Design review of a nanobody against a PRD domain-containing protein

The target is a PRD domain-containing protein from Lactobacillales, or possibly one domain of it. Its site combines a largely helical surface with neighbouring loops.

Target sequence: MEHKLITEAVKGILAESQNPVATEKILYSALAKMEEKAIYPTEVQLVVLTNHLGEMVRRSKEGEAIMKIDPDMFNEVSIEALAISEAITQEIGNLADDEKYVLSIHFETAKQNN

Starting nanobody: EVQLVESGGGLVQPGGSLRLSCAASGFTFSTLMMSWVRQAPGKGLEWVATIISIFGLTDYVDSVKGRFTISRDNAKKSLYLQMNSLRAEDTAVYYCAKFDFSIYLLDYRGQGTLVTVSS

Predicted complex (target, then binder):
């Protein structure tokens, strides 16, 4: 099923990912969770998110961990954005817990749109 | 390996201008999505601008639209942020980041470049 925000740019990122079917499933889950919270990304924000989700799926399948991050850099992320991020990180699975913080910037940025 | 080094920050009065640069090395610069993010003193990271060069797309956080311009120079493997009409609330350490906000340790554990907007 095609979402109105799935533009040619988003499709291009999906097609270039190592795991396009898995990435698309996660992208639709993220879109549903954002919509539930009235969070609406711009096209550019969604392209960036799609690429990030593709890398998370790749890291999950390959067992790669990101480097440790400083949680204090994420201290202003809303409870809503972090909750979506945590749910998506858990849905992908086999990821370092710090992934939720990096991912949360995507949702927080979109949340701040007008 | 990808390396990103920010420069161009400094002290400027409100209404002034600065141009930030980010020198990139490593893999192919022209296929990258690149962003600027910032961290104000005692605050968290805030996304500022993104350029997606292969699609000709740019986007900005609302608070900087019309004042900041993101651009790139493929020959110099450099990303730029032209900052005009600066305000006190723009005071922050500015970081360039690879397209997915997945700030590799070197990118956001490097120095960044400090912009201070004060009278």
């Amino acid at each position: 099923m095609e979402h109105k925000l799935i533009t040619e740019a988003v499709k291009g990122i999906l097609a270039e990912s190592q795991n396009p079917v898995a990435t698309e499933k996660i992208l639709y889950s993220a879109l549903a969770k954002m919509e539930e919270k009235a969070i609406y990304p711009t096209e550019v924000q969604l392209v960036v998110l799609t690429n990030h989700l593709g890398e998370m799926v790749r890291r999950s399948k390959e067992g790669e961990a990101i480097m440790k991050i400083d949680p204090d850099m994420f201290n202003e992320v809303s409870i809503e954005a972090l909750a979506i991020s945590e749910a998506i990180t858990q849905e992908i699975g086999n990821l370092a817990d710090d992934e939720k913080y990096v991912l949360s910037i995507h949702f927080e940025t979109a949340k701040q749109n007008n | 390996e990808v390396q990103l080094v920010e420069s161009g920050g400094g002290l400027v009065q409100p209404g002034g201008s600065l141009r930030l640069s980010c020198a990139a090395s490593g893999f192919t610069f022209s296929t990258l999505m690149m962003s600027w993010v910032r961290q104000a003193p005692g605050k968290g990271l805030e996304w500022v601008a993104t350029i997606i060069s292969i699609f000709g797309l740019t986007d900005y956080v609302d608070s900087v639209k019309g004042r900041f311009t993101i651009s790139r120079d493929n020959a110099k493997k450099s990303l730029y942020l032209q900052m005009n009409s600066l305000r006190a609330e723009d005071t922050a350490v500015y970081y360039c980041a690879k397209f997915d906000f997945s700030i590799y340790l070197l990118d956001y554990r490097g120095q960044g470049t400090l912009v201070t907007v004060s009278s």

All structures and binding outcomes here are computed rather than measured. Numbering is sequential along each chain and follows no antibody scheme. Each mutant is made from and compared with the parent, the best design so far.

At the start, the binder's CDR1 and CDR2 cover target Ala9, Ile13 and the stretch from Thr42 to Asn51. CDR3 reaches target His52, Met67, Ile105 and His106, while the framework meets the loop near target Met73 and Glu76.

1. D100N brings a predicted decline in affinity from the parent. Asp100, in CDR3, rests against target His52, whereas the Asn mutant cannot be placed reliably on the target. The amide keeps the size but removes the charge, which suggests that the carboxylate matters.

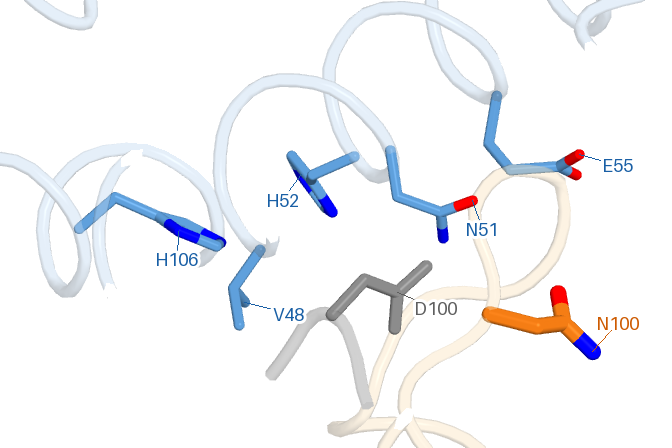
D100N laid onto the parent's pose, with the old side chain gray, the new one orange and target residues, including His52 and His106, blue. Throughout, dashed lines are the polar contacts of just the one model drawn; the text counts only contacts that most of the models share.

2. The F55Y mutant is judged better than the parent in predicted binding. In CDR2, Phe55 touches target Ala9 and Ile13, while Tyr keeps only Ala9. Elsewhere, binder Asp100 gains a hydrogen bond to target His52, binder Leu106 meets target Ile69, and binder Met33 leaves Ile13. The hydroxyl may suit a partly exposed position or act through these distant adjustments. F55Y is carried forward.

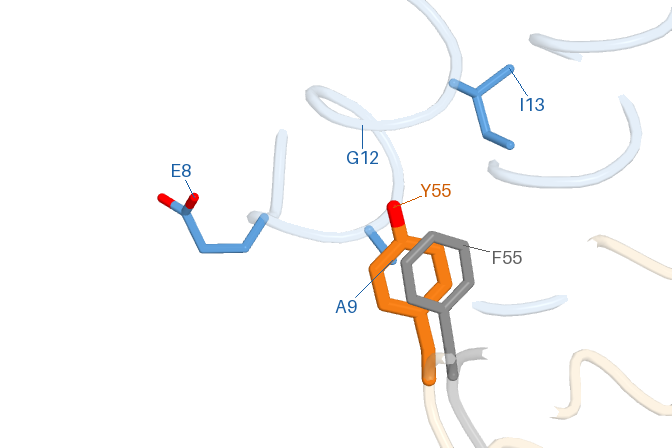
F55Y beside target Glu8, Ala9, Gly12 and Ile13.

3. The Y55H mutant's modelled affinity appears lower than the parent's. Both rings lie against target Ala9, so the contacts do not explain the drop. The smaller, more polar imidazole may cover this helix less well.

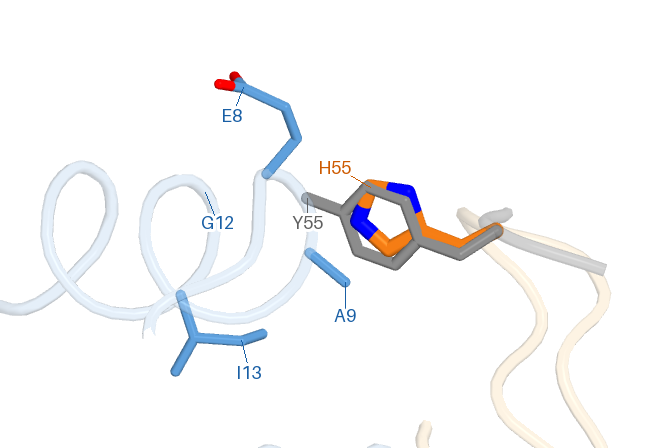
Y55H beside target Ala9, Gly12 and Ile13.

4. Introduced together, I52F+D59L are predicted to impair binding severely. In the parent's CDR2, Ile52 sits on target Val44 and Val47, and Asp59 touches Val44 and hydrogen-bonds to target Thr42. The mutant has no dependable placement. Crowding by the ring or loss of the hydrogen bond could each be responsible.

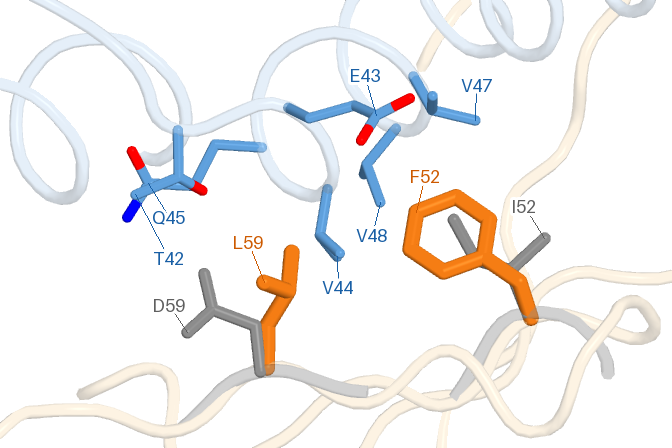
I52F+D59L laid onto the parent's pose, near target Thr42, Val44 and Val47.

5. I103T seems not to matter for predicted binding. Ile103 in CDR3 contacts target Ile66, whereas Thr only grazes target Val102, and binder Leu106 leaves target Ile69. These hydrophobic contacts appear dispensable in this parent, which keeps Ile103.

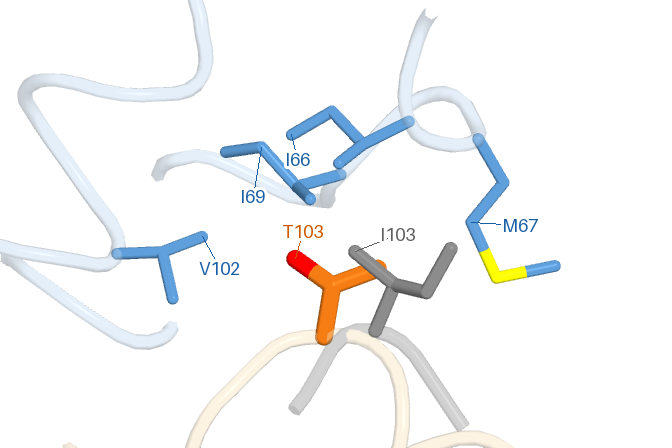
I103T with target Ile66, Ile69 and Val102.

6. L32Y+M33I gives a predicted improvement over the parent. In CDR1, Leu32 lies against target Ile13, while Tyr32 just brushes target Glu16. Binder Met33 touches target Val48 and Asn51; Ile33 keeps Asn51, and binder Asp100 picks up Val48. Neither mutation is tested alone, so the credit cannot be divided. Both are carried forward.

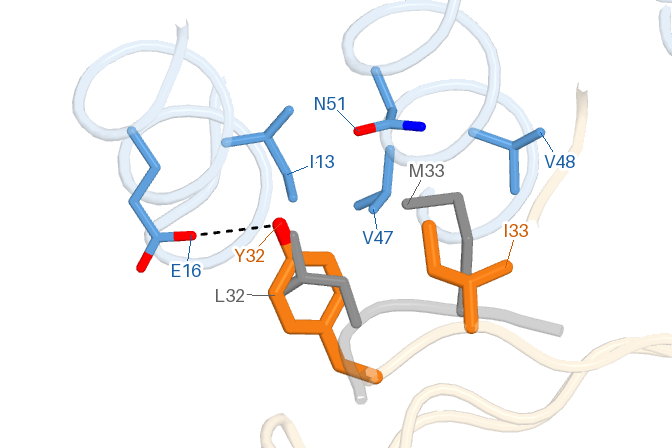
L32Y+M33I with target Ile13, Glu16, Val48 and Asn51.

7. The I33H mutant's computed binding is far worse than the parent's. His33 contacts target Val47 in place of Asn51. Binder Asp100 loses target Val48 and His106, although binder Phe101 gains target Val102. A flat, polar ring probably fits poorly beside these valines.

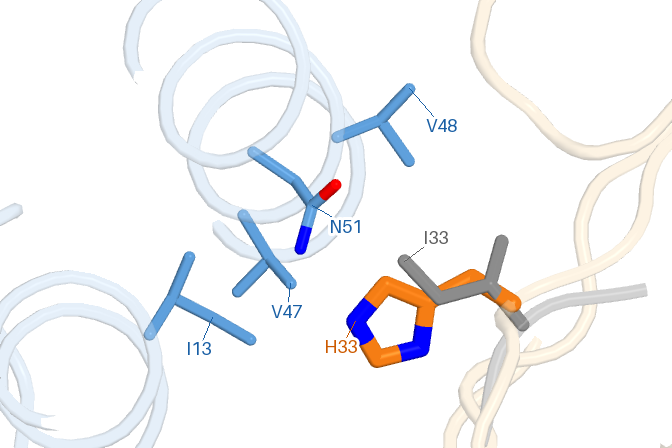
I33H with target Val47, Val48 and Asn51.

8. With I33L, predicted affinity seems lower than the parent's. Leu33 touches target Val48 instead of Asn51, and binder Leu106 gains target Phe74. Since the two isomers are similarly hydrophobic, the beta-branched shape of Ile is the likely advantage.

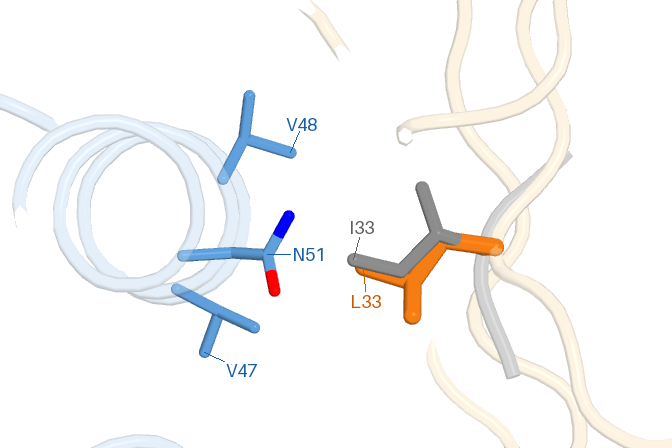
I33L with target Val47, Val48 and Asn51.

9. In this binder, D100W is expected to impair binding. Asp100 hydrogen-bonds to target His52 and nestles against it, Val48 and His106. Trp holds no consistent contact with the target, so bulk apparently cannot replace a short, well-placed acidic group.

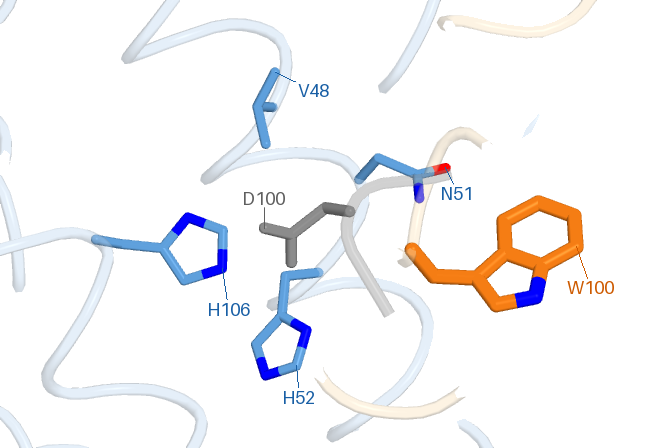
D100W with target Val48, His52 and His106.

10. D107G seems to help predicted binding greatly. This CDR3 position only skims target Met67, as either Asp or Gly. Binder Trp47 gains target Gln45, while binder Asp100 loses target Val48 and His106. These changes hardly explain so large a gain; Gly may free the loop backbone or remove an unfavorable charge. D107G is carried forward.

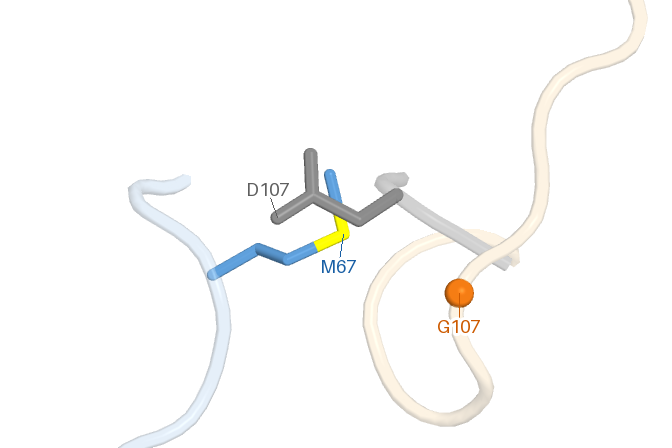
D107G near target Met67, with the parent laid onto the new pose.

11. I33F produces a steep predicted decline from the parent. Ile33 now contacts target Val48 and Asn51, and Phe keeps both while adding target Ile13 and Val47. The extra contacts do not account for the loss. As with His, a ring may be the wrong shape for this space.

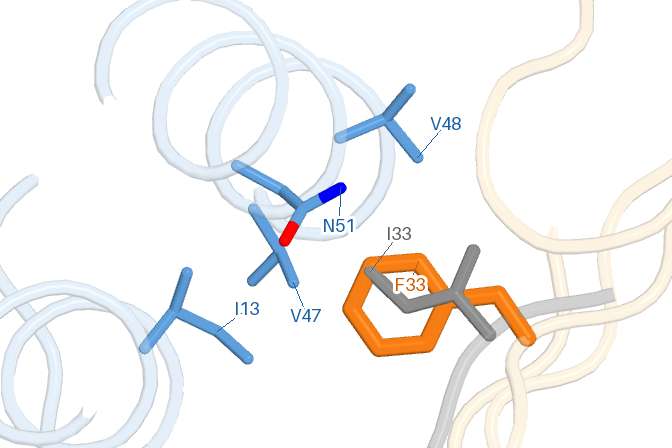
I33F with target Ile13, Val47, Val48 and Asn51.

12. The F101Q mutant is judged far worse than the parent in modelled binding. Phe101 in CDR3 sits among target Val48, Ile105, His106 and Thr109. Gln instead lies against target Glu55 and Arg59, hydrogen-bonding to the latter. Binder Asp100 loses target His52 and binder Trp47 loses target Gln45. New contacts elsewhere, with target Val44, Val48 and Met73, apparently cannot make up for a lost hydrophobic anchor.

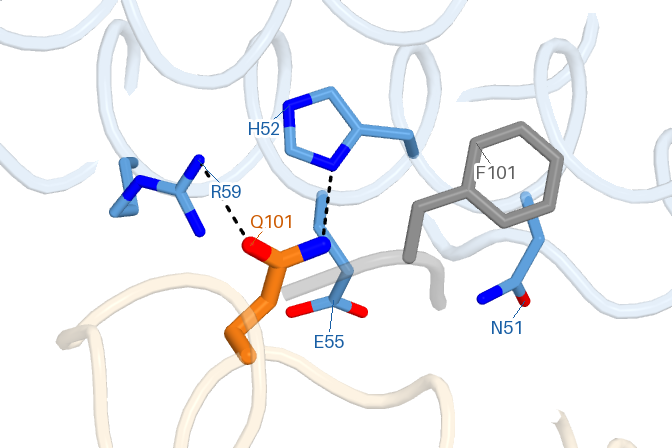
F101Q near target His52, Glu55 and Arg59, with the parent laid onto the new pose.

13. The I52V+L105F mutant's computed affinity appears far lower than the parent's. Val52 retains the contact that Ile makes with target Val47. In CDR3, Leu105 now lightly touches target Arg59 and Ile66, whereas Phe settles on target Val102. The hydrogen bonds from binder Gly44 to target Glu76 and binder Asp100 to target His52 disappear, as does the contact of binder Trp47 with target Gln45. This mutant alone cannot separate the two mutations.

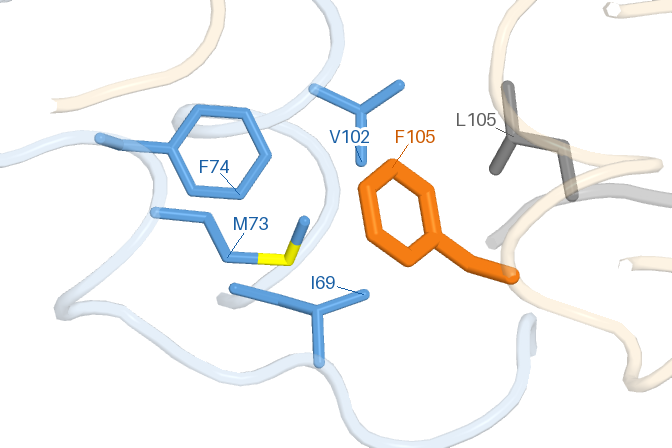
L105F of the double mutant near target Ile69, Phe74 and Val102, with the parent laid onto the new pose.

14. Introduced alone, L105F is predicted to impair binding severely. Phe gives up Leu's light contacts with target Arg59 and Ile66 and finds no lasting partner. Again, binder Asp100 loses its hydrogen bond to His52 and binder Trp47 leaves Gln45. L105F thus suffices for a large loss without I52V, perhaps because the ring disturbs how CDR3 sits.

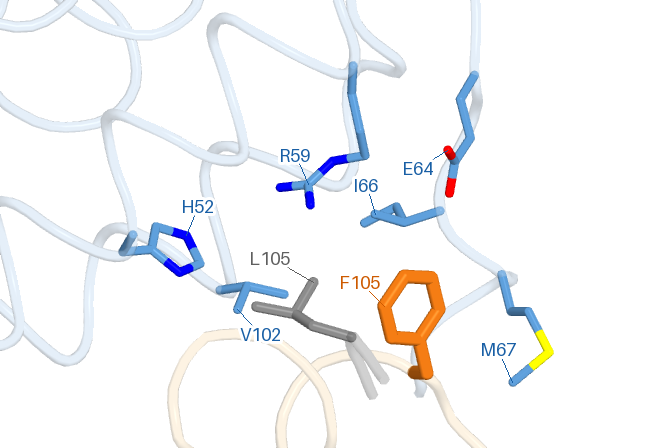
L105F with target His52, Arg59 and Ile66.

15. D100N+L105Y seems to hurt predicted binding badly. Asn100 loses Asp's hold on target His52, while Tyr105 lies against target Ile66, Met67 and Ile69. Binder Leu106 gains a backbone hydrogen bond with target Lys68, but the one between binder Leu45 and target Met73 is lost. CDR3 may be gaining loop contacts at the framework's expense, though either mutation could drive the decline.

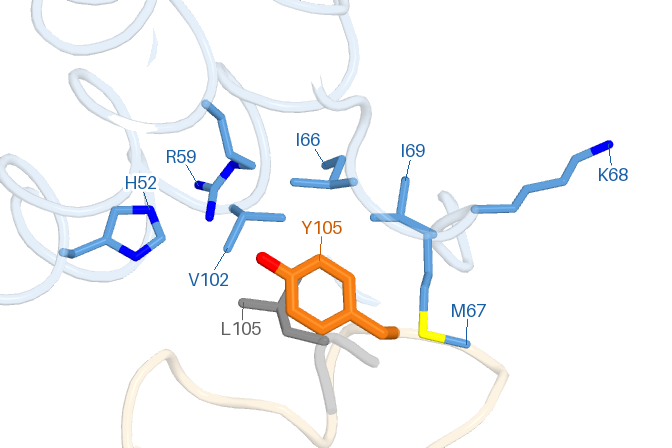
L105Y of the double mutant near target Ile66, Met67 and Ile69, with the parent laid onto the new pose.

16. The reversion Y55F brings a large predicted decline from the parent. Either ring touches target Ala9, but binder Trp47 loses target Gln45 and binder Phe101 loses target Val48. Together with mutant 2, this supports a role for the hydroxyl, possibly an indirect one, since it shows no hydrogen bond to the target.

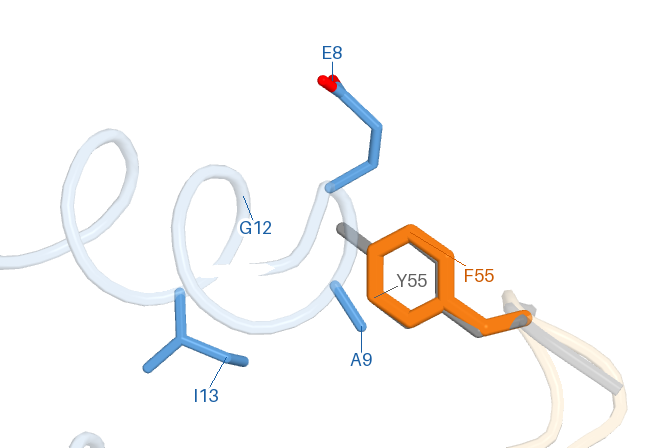
Y55F beside target Ala9, Gly12 and Ile13.

17. The D100T+L105F mutant's predicted binding is far worse than the parent's. Thr100 merely grazes target Asn51 in place of Asp's hydrogen bond to His52. Phe105 has no stable contact where Leu brushes target Arg59 and Ile66. Because L105F is so damaging alone, the effect of Thr remains unclear.

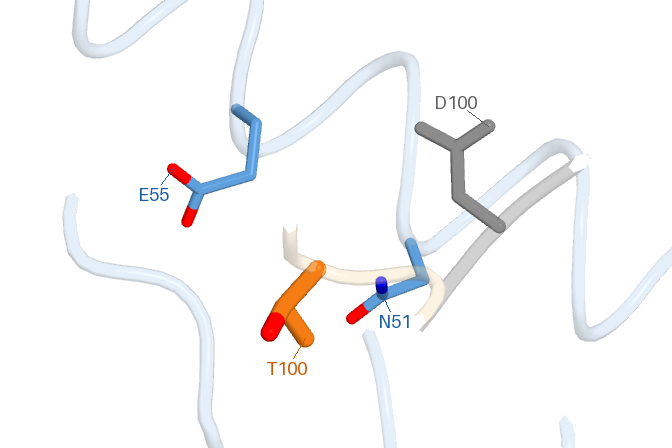
D100T of the double mutant near target Asn51 and Glu55, with the parent laid onto the new pose.

The best design of the series is mutant 10, which carries L32Y+M33I+F55Y+D107G and is predicted to bind far better than the start, with a confidently modelled interface.

Final nanobody: EVQLVESGGGLVQPGGSLRLSCAASGFTFSTYIMSWVRQAPGKGLEWVATIISIYGLTDYVDSVKGRFTISRDNAKKSLYLQMNSLRAEDTAVYYCAKFDFSIYLLGYRGQGTLVTVSS

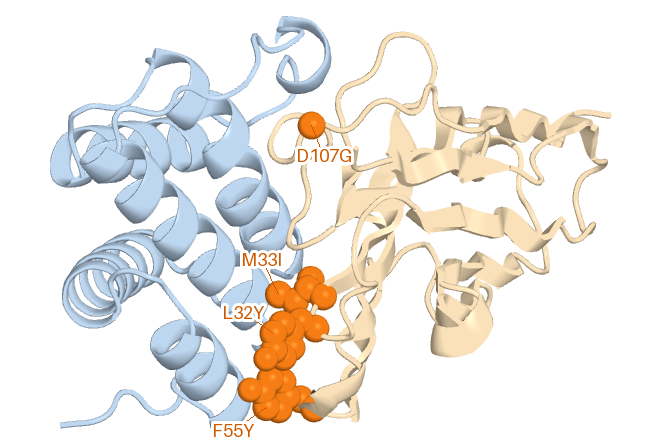
The final complex, with the target pale blue, the binder pale orange and side chains that differ from the start as orange spheres.

The predictions favor a binder whose CDR3 places an acidic Asp100 against target His52 and an aromatic Phe101 among target Val48, Ile105, His106 and Thr109. They prefer a compact, branched Ile33 beside target Val48 and Asn51, and Tyr55 over Phe or His at target Ala9. Binder Leu105 and Gly107 are favored despite little direct contact, perhaps for their effect on loop shape.

Other contacts support the final model but are not tested individually. Binder Asp59 hydrogen-bonds to target Thr42, and binder Tyr104 lies against target Ile69, Met73 and Phe74. In the framework, Lys43 forms a salt bridge with target Glu76, the Gly44 and Leu45 backbones bond to target Glu76 and Met73, and Trp47 covers target Gln45 and Thr109.

On the binder, the predictions disfavor rings at position 33, Phe at 105, Gln at 101, replacement of Asp100, and the I52F+D59L pair. They give little reason to add bulk simply to touch more of the target.